The target is a PemK-like protein from Hydrogenophilia, or possibly one domain of it. Its site joins the charged N-terminus to neighboring strands and a largely hydrophobic patch of helices and loops.

Target sequence: MKEGDVVLAPFRFMDRVEKKLRPCIVIEADAVSVKVVFITSRKVDRAFETEVVLSDAEARLIGLDRASRVDFAKRDRIPRCEVKKVIGNISALPKSRLAGMFRAAKAAGLYDD

Starting antibody Fv: VH: DVQLQESGPSLVKPSQTLSLTCSVTGDSITLGSWSWIRKFPGNRLEYMGYVARFGSTNYNPSLKSRISITRDTSKNQYYLDLNSVTTEDTATYYCANDNLAYWGQGTLVTVSA VL: DIVLTQSPATLSVTPGNSVSLSCRASQSVDKKLHWYQQKSHESPRLLIKYAKELESGIPSRFSGSGSGTDFTLSINSVETEDFGMYFCQQDMGTVYTFGGGTKLEIK

Predicted structure:
């Protein structure tokens, strides 16, 4: 499991014992945990500068089943053992989309240090 | 048509920091992950680590206290710093892309008093 | 910490003959094993990825086989440009590791 992998991982809702699985992109991996950004299939007709919208075709290239919105401002670190499945990798996307992800990540403050 | 080229000093004294630059042309370094590998006398290859497209790093545990890999996206360059070198760090140093398909020409660094 | 053991360390062959090079992993790497060639004064060159997938531009006389812990690189009808070092590399673990290499030399 490495940076760029698209994974299914649990997401905690308030007042729930059981975690809901959501697609995420791994942006950092170490021996015990991964840092991820979250993906949603809701409200894909608009994106903030911190987000990238993937068409149906682009989403399928990386293991998703429909048009999706990647939110680089919505990040979390989760235990490595909680990742359920690797479903793809963003390297399958066109270079123009990867460049858009870099700009969205920069706008989200991912490179601020 | 990606090309990589290492540059830096060929001679470093023990206890100093070995610093190398990899210049990348033909693609933006923001679109992938970038590696350093070294080859010791006697033909042993060692993977040193990488800097990922989203800015995270991953280092060989044997080097983790001494190694730093950084990048400057405006110059399309990434760097190796290896601290506190000894004669055991004498090697040919290579930069390469993430799947190790494109390699630089290599630069021999000798650590000697 | 996956150790890759390559054998033999040196293989002498007359051009035109076929050879096989072995790589054994200390634990399963599934199919995440790759083969590289390095000639004198050159950088490593990727030959085979994922145990058996020939890299673009590599001659068809090269082939790979195996999975898990035992892997083979085969060269059918060795040519003079094939002499040099051959390394296996795994990307299953958290750190990539290389085998110790096999030197292919003219007999």
């Amino acid at each position: 499991m490495k940076e760029g992998d698209v994974v299914l991982a649990p997401f905690r809702f308030m007042d729930r014992v059981e975690k809901k699985l959501r697609p995420c992109i791994v942006i950092e991996a170490d021996a015990v945990s991964v840092k991820v950004v979250f993906i949603t299939s809701r409200k894909v007709d608009r994106a903030f500068e911190t987000e990238v919208v993937l068409s149906d075709a682009e989403a399928r290239l990386i293991g998703l089943d429909r048009a999706s919105r990647v939110d680089f401002a919505k990040r979390d670190r989760i235990p490595r053992c909680e990742v359920k499945k690797v479903i793809g990798n963003i390297s399958a996307l066109p270079k123009s989309r990867l460049a858009g992800m870099f700009r969205a990540a920069k706008a989200a403050g991912l490179y601020d240090d | 048509d990606v090309q990589l080229q290492e540059s830096g000093p060929s001679l470093v004294k023990p206890s100093q920091t070995l610093s190398l630059t990899c210049s990348v042309t033909g693609d933006s370094i923001t679109l992938g992950s970038w590696s350093w590998i070294r080859k010791f006398p006697g033909n042993r290859l060692e993977y040193m680590g990488y800097v990922a497209r989203f800015g995270s790093t991953n280092y060989n545990p044997s080097l983790k206290s001494r190694i730093s890999i950084t990048r400057d996206t405006s110059k399309n360059q990434y760097y190796l710093d290896l601290n506190s070198v000894t004669t055991e760090d004498t090697a040919t140093y290579y930069c390469a892309n993430d799947n190790l398909a494109y390699w630089g020409q290599g630069t021999l660094v000798t650590v000697s008093a | 910490d996956i150790v890759l053991t390559q054998s033999p360390a040196t293989l002498s062959v007359t051009p035109g003959n076929s050879v096989s090079l072995s790589c054994r992993a200390s634990q399963s790497v599934d199919k995440k094993l790759h083969w590289y060639q390095q000639k004198s004064h050159e950088s490593p060159r990727l030959l085979i990825k994922y145990a058996k997938e020939l890299e673009s531009g590599i001659p068809s006389r090269f082939s790979g086989s195996g999975s898990g812990t035992d892997f083979t690189l085969s060269i059918n009808s060795v040519e003079t440009e094939d002499f040099g070092m051959y390394f296996c590399q795994q990307d299953m673990g958290t750190v990539y590791t290389f085998g110790g290499g096999t030197k292919l030399e003219i007999k």

HC and LC mark the antibody's heavy and light chains, each numbered sequentially; residues without a chain label belong to the target. All structures and effects come from computation rather than experiment.

Initially, HC Phe54 lies against Glu3, Ile27, Phe72, Ile90, Ala105 and Leu110, while HC Arg53 forms a salt bridge with Glu3. This design is the first running best.

## Mutant 1

Problem: What follows from asparagine in place of HC Asp27, valine in place of HC Arg53 and asparagine in place of HC Ser56?

Solution: The combination is computed to be unfavorable. No reliable pose emerges, but removing the charges that pair with Lys95 and Glu3 plausibly contributes.

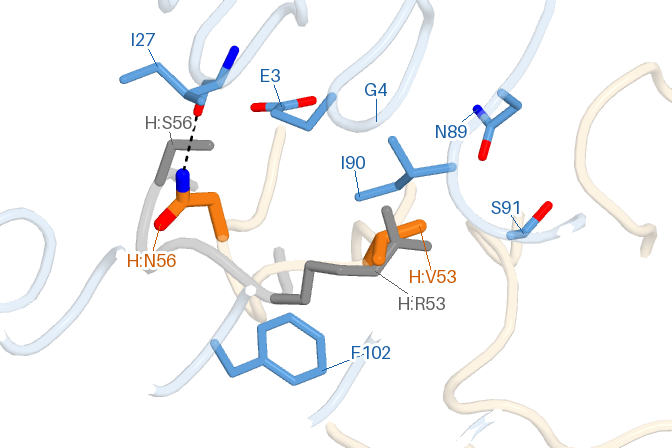
Valine in place of HC Arg53 and asparagine in place of HC Ser56 near Glu3 and Ile27, with old side chains gray, new ones orange and target residues blue. In every panel, a dashed line is a polar contact in that particular model; a bond that most other predictions lack is treated as absent in the text.

## Mutant 2

Problem: How does arginine in place of HC Ser33 fare?

Solution: It is computed to be unfavorable. Serine only grazes Glu3. Arginine may lack room in these surroundings, though its placement is uncertain.

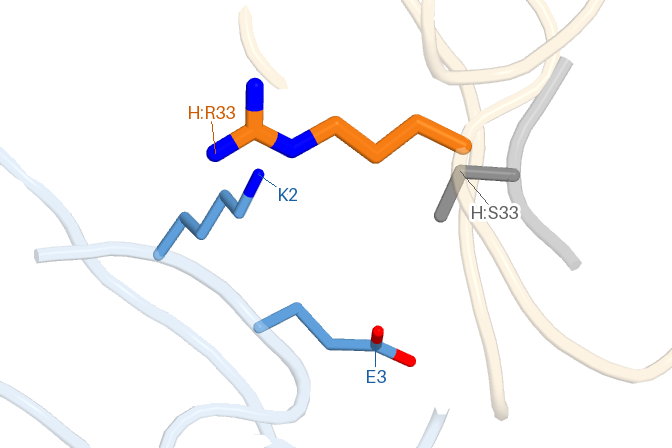
Arginine in place of HC Ser33, overlaid on the earlier pose near Lys2 and Glu3.

## Mutant 3

Problem: What about serine in place of HC Asp27, arginine in place of HC Gly55 and threonine in place of HC Ser56?

Solution: Together they are computed to be unfavorable, with no dependable pose. Losing the Lys95 salt bridge may matter, as may disturbing the hydrogen bond from HC Ser56 to the Ile27 backbone.

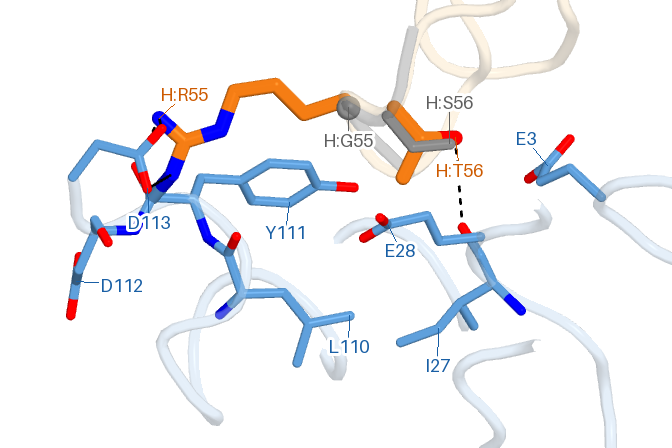
Arginine in place of HC Gly55 and threonine in place of HC Ser56, near Ile27 and Tyr111.

## Mutant 4

Problem: What results from serine in place of HC Thr30, leucine in place of HC Phe54 and serine in place of HC Gly55?

Solution: The result is computed to be unfavorable. The new contacts are unresolved, but leucine may fill the phenylalanine's hydrophobic pocket less fully, and serine offers Phe102 less surface than threonine.

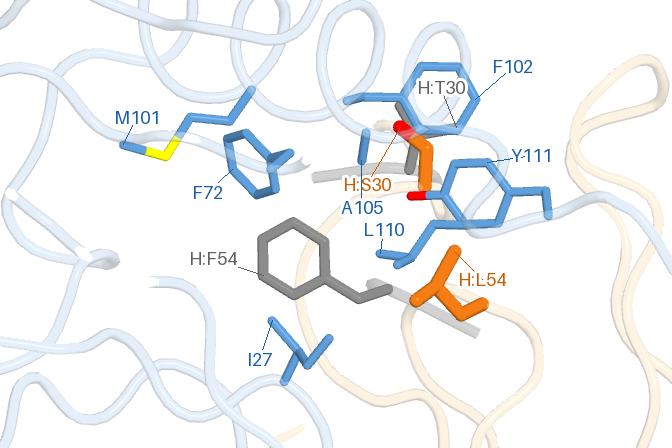
The HC Leu54 and HC Ser30 mutations, overlaid on the earlier pose near Phe72 and Phe102.

## Mutant 5

Problem: How do tryptophan in place of HC Leu31, asparagine in place of HC Ser33 and leucine in place of HC Phe54 fare?

Solution: They are computed to be unfavorable, leaving the pose uncertain. Tryptophan may be too bulky where HC Leu31 meets Lys95, Leu98 and Ala99, and the pocket again loses its ring.

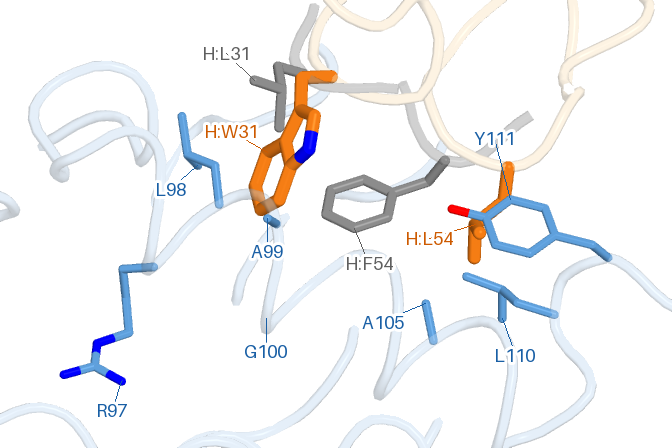
The HC Leu54 and HC Trp31 mutations, overlaid on the earlier pose near Leu98 and Leu110.

## Mutant 6

Problem: What does glycine in place of HC Ala52 do?

Solution: This mutation is computed to be strongly favorable and gives the new running best. Alanine rests against Glu3, whereas glycine hardly reaches it. HC Arg53 stops packing against Glu3, but HC Ser33 gains a hydrogen bond to it, and HC Tyr50 packs against it and bonds to its backbone. Removing the methyl group apparently lets the glutamate settle among polar partners.

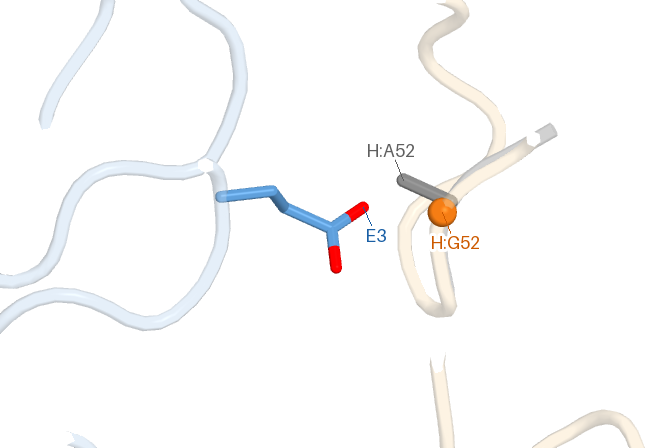
Glycine in place of HC Ala52, beside Glu3.

## Mutant 7

Problem: What about lysine in place of HC Gly52, arginine in place of HC Thr57 and serine in place of LC Lys32?

Solution: The set is computed to be strongly unfavorable, without a trustworthy pose. The replaced residues make little direct contact, but lysine may crowd the space around Glu3 despite its complementary charge.

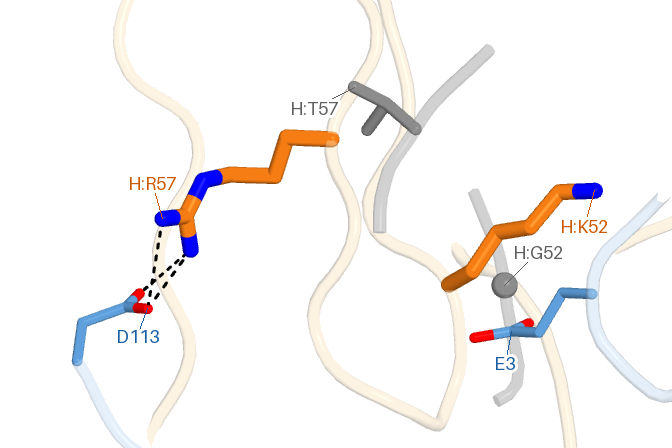
Lysine in place of HC Gly52 and arginine in place of HC Thr57, with Glu3 and Asp113.

## Mutant 8

Problem: What follows from methionine in place of HC Phe54, isoleucine in place of HC Thr57 and arginine in place of LC Tyr96?

Solution: The effect is computed to be strongly unfavorable. No clear pose forms. Possible costs include trading a rigid pocket-filling ring for a flexible chain, and putting positive charge where tyrosine hydrogen-bonds to Lys2.

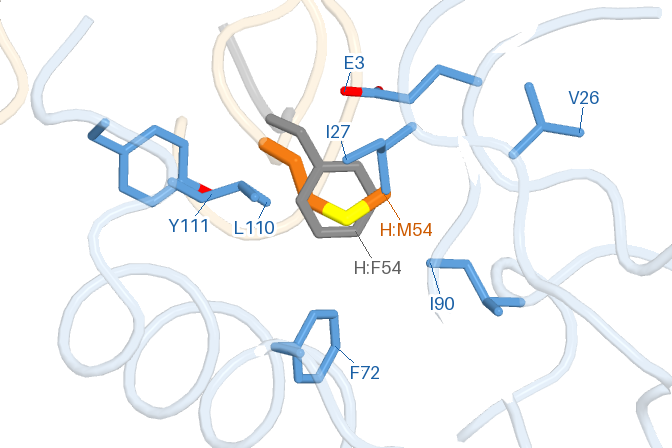
Methionine in place of HC Phe54, among Ile27, Phe72 and Ile90.

## Mutant 9

Problem: How do asparagine in place of HC Thr30, tyrosine in place of HC Leu31 and asparagine in place of HC Ser56 fare?

Solution: Jointly they are computed to be strongly unfavorable. The first two original residues pack against the helix bearing Leu98 and Phe102, while serine hydrogen-bonds to Glu3 and the Ile27 backbone. With the mutant's pose uncertain, the cause stays open.

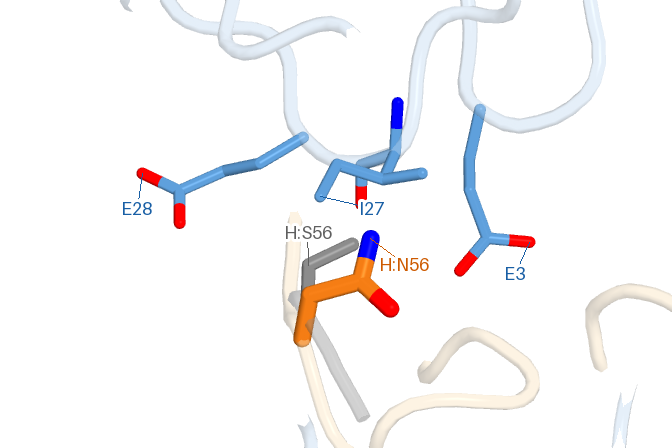
Asparagine in place of HC Ser56, overlaid on the earlier pose near Glu3, Ile27 and Glu28.

## Mutant 10

Problem: What results from arginine in place of HC Ser33, tyrosine in place of HC Arg53 and aspartate in place of LC Thr94?

Solution: Computed to be favorable, this mutant becomes the running best. HC Arg33 replaces serine's hydrogen bond to Glu3 with one to its backbone, and packs against Lys2 and Glu3. HC Tyr53 keeps the backbone bonds and Ile90 contact, adding packing against Glu3 and Leu98. Where threonine only brushes Arg80, LC Asp94 forms a salt bridge, and it also bonds to the Met1 backbone.

Lys2 loses its hydrogen bond with LC Tyr96 but gains others with the LC backbone. No single mutation can be credited. HC Arg33, unfavorable in mutant 2, may now have room thanks to HC Gly52.

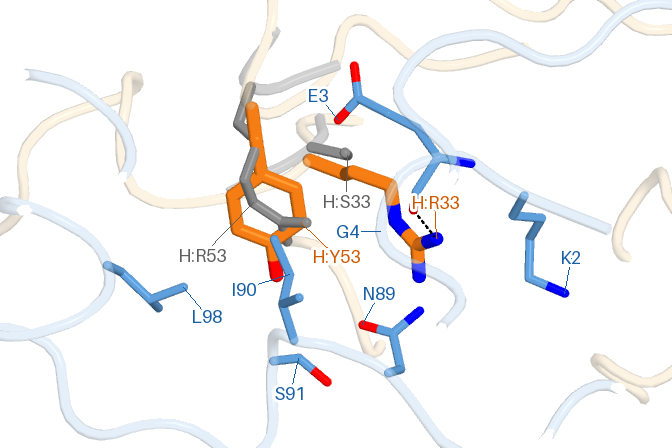
Tyrosine in place of HC Arg53 and arginine in place of HC Ser33, near Lys2, Glu3 and Leu98.

## Mutant 11

Problem: What does asparagine in place of HC Gly52 do?

Solution: It is computed to be strongly unfavorable. The complex cannot be modelled reliably, consistent with a side chain here crowding Glu3, which glycine only skims.

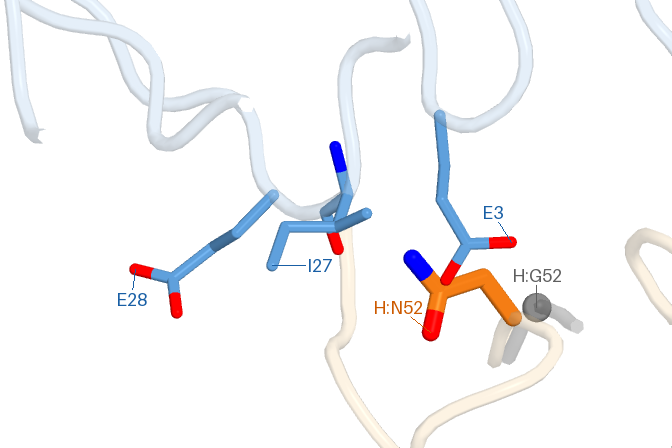
Asparagine in place of HC Gly52, overlaid on the earlier pose near Glu3.

## Mutant 12

Problem: What about glycine in place of HC Leu31, lysine in place of HC Tyr53 and leucine in place of HC Phe54?

Solution: This trio is computed to be strongly unfavorable. Its pose is unsettled, perhaps because so much hydrophobic surface facing Ile90, Leu98 and their neighbors disappears at once.

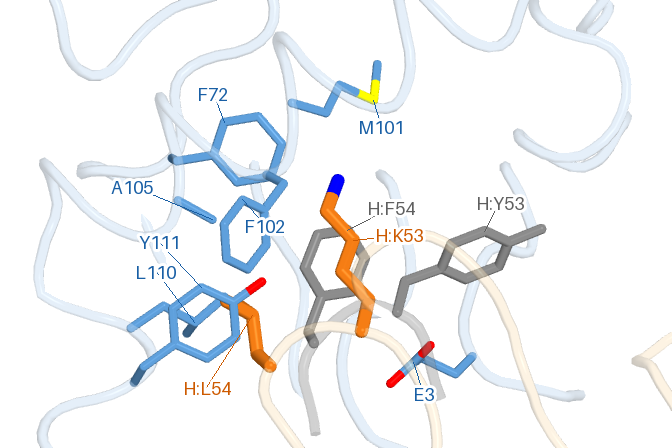
The HC Leu54 and HC Lys53 mutations, overlaid on the earlier pose near Glu3 and Phe72.

## Mutant 13

Problem: What follows from asparagine in place of HC Arg33, histidine in place of HC Tyr50 and glutamate in place of HC Tyr53?

Solution: The change is computed to be strongly unfavorable, with no reliable structure. All three original residues pack against and hydrogen-bond with Glu3, which the incoming glutamate may repel.

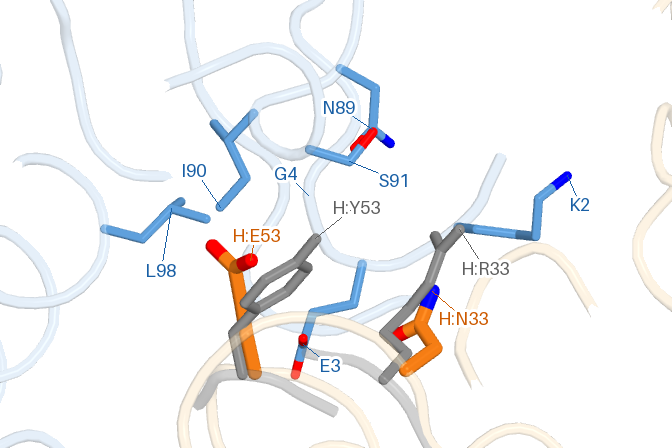
The HC Glu53 and HC Asn33 mutations, overlaid on the earlier pose near Lys2, Glu3 and Ile90.

## Mutant 14

Problem: How do valine in place of HC Thr30, aspartate in place of HC Gly32 and serine in place of LC Asp91 fare?

Solution: The combination is computed to be favorable and becomes the running best. Valine retains threonine's contact with Phe102, and its nonpolar surface may suit the ring better. HC position 32 makes no lasting contact either way, and LC Ser91 loses a backbone hydrogen bond to Lys2, so the contacts do not clearly explain the gain.

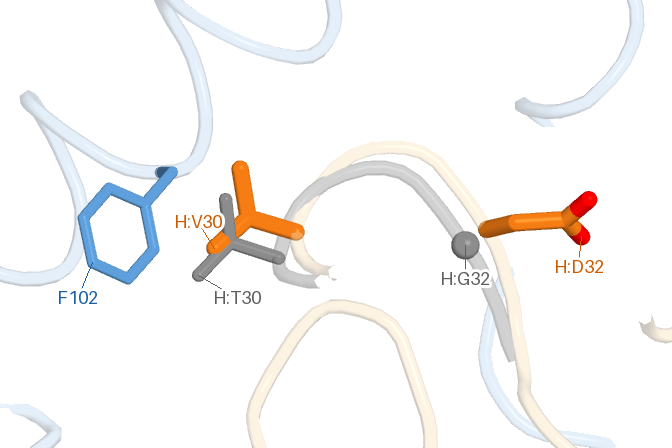
Valine in place of HC Thr30 and aspartate in place of HC Gly32, with Phe102.

## Mutant 15

Problem: What results from threonine in place of HC Val30, arginine in place of HC Tyr53 and aspartate in place of HC Ala101?

Solution: Together these are computed to be strongly unfavorable. Threonine still meets Phe102, and HC position 101 still lacks stable contact. Arginine gains a Glu3 salt bridge but gives up Ser91 and Leu98, while HC Ser56 loses its hydrogen bonds to Glu3. These losses probably contribute.

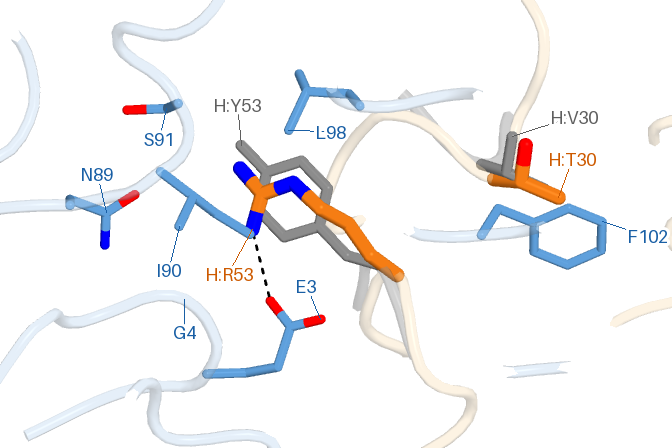
Arginine in place of HC Tyr53 and threonine in place of HC Val30, near Glu3, Leu98 and Phe102.

## Mutant 16

Problem: How does leucine in place of HC Gly52 fare?

Solution: Leucine is computed to be strongly unfavorable. Although the pose is uncertain, it probably takes up the room glycine leaves for Glu3.

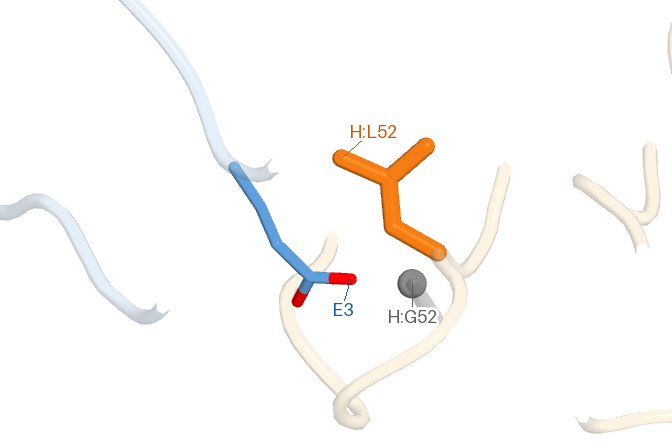
Leucine in place of HC Gly52, beside Glu3.

## Mutant 17

Problem: What does arginine in place of HC Tyr53 do alone?

Solution: On its own, it is computed to be unfavorable. The contacts shift as in mutant 15, suggesting that tyrosine's packing and the HC Ser56 bonds outweigh arginine's salt bridge and backbone bond to Tyr111. The larger penalty there implies an added cost from the accompanying mutations.

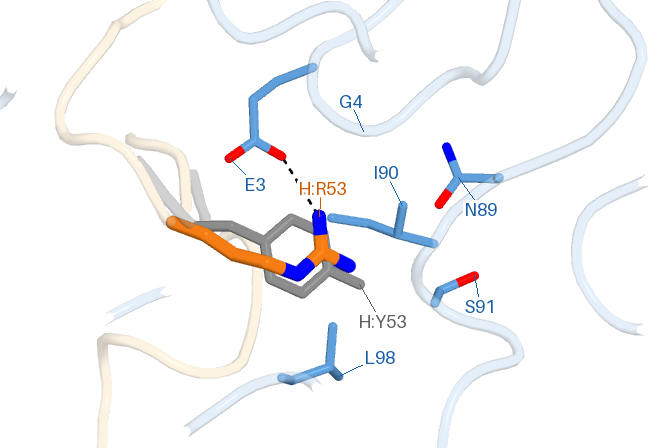
Arginine in place of HC Tyr53, near Glu3, Ser91 and Leu98.

## Mutant 18

Problem: What about alanine in place of HC Arg33, arginine in place of HC Tyr53 and aspartate in place of HC Phe54?

Solution: The mutant is computed to be strongly unfavorable and has no dependable pose. Alanine likely forfeits the Lys2 and Glu3 contacts, while aspartate would bury a charge in the hydrophobic pocket.

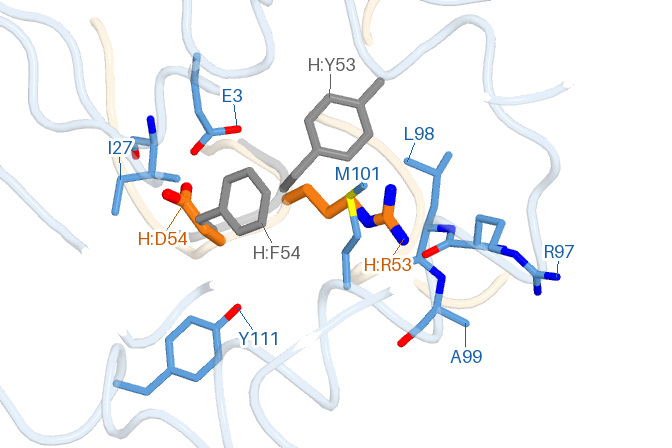
The HC Asp54 and HC Arg53 mutations, overlaid on the earlier pose near Glu3, Ile27 and Leu98.

## What the target wants

Mutant 14 is the overall best, computed to be far more favorable than the start. It carries HC Val30, HC Asp32, HC Arg33, HC Gly52, HC Tyr53, LC Ser91 and LC Asp94, and its interface is confidently modelled.

Final sequence: VH: DVQLQESGPSLVKPSQTLSLTCSVTGDSIVLDRWSWIRKFPGNRLEYMGYVGYFGSTNYNPSLKSRISITRDTSKNQYYLDLNSVTTEDTATYYCANDNLAYWGQGTLVTVSA VL: DIVLTQSPATLSVTPGNSVSLSCRASQSVDKKLHWYQQKSHESPRLLIKYAKELESGIPSRFSGSGSGTDFTLSINSVETEDFGMYFCQQSMGDVYTFGGGTKLEIK

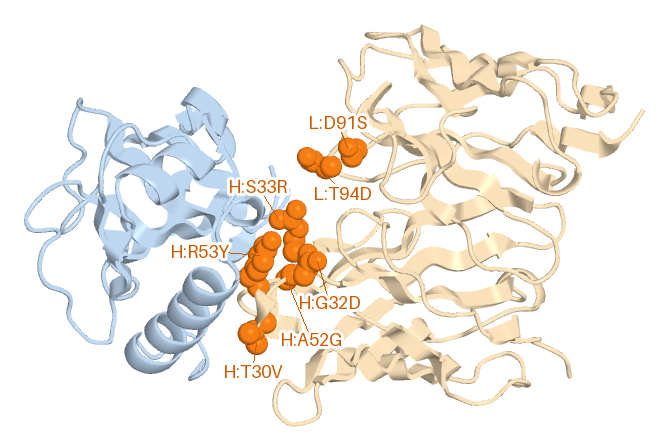
The final complex, with the target pale blue, the antibody pale orange and side chains that differ from the start as orange spheres.

The predictions favor room and hydrogen-bond partners for Glu3: glycine at HC 52, with HC Arg33, HC Tyr50 and HC Ser56 nearby. They also favor aromatic packing, with HC Tyr53 against Ile90 and Leu98 and HC Phe54 in the hydrophobic pocket. Single mutations support HC Gly52 and HC Tyr53; the other preferences rest on combined changes and modelled contacts.

At the edges, the favored design sets modest hydrophobic side chains at HC 30 and HC 31 against the helix, and aspartates at HC 27 and LC 94 opposite Lys95 and Arg80. The predictions argue against adding a side chain at HC 52, removing either ring at HC 53 or HC 54, and sacrificing packing for a salt bridge to Glu3.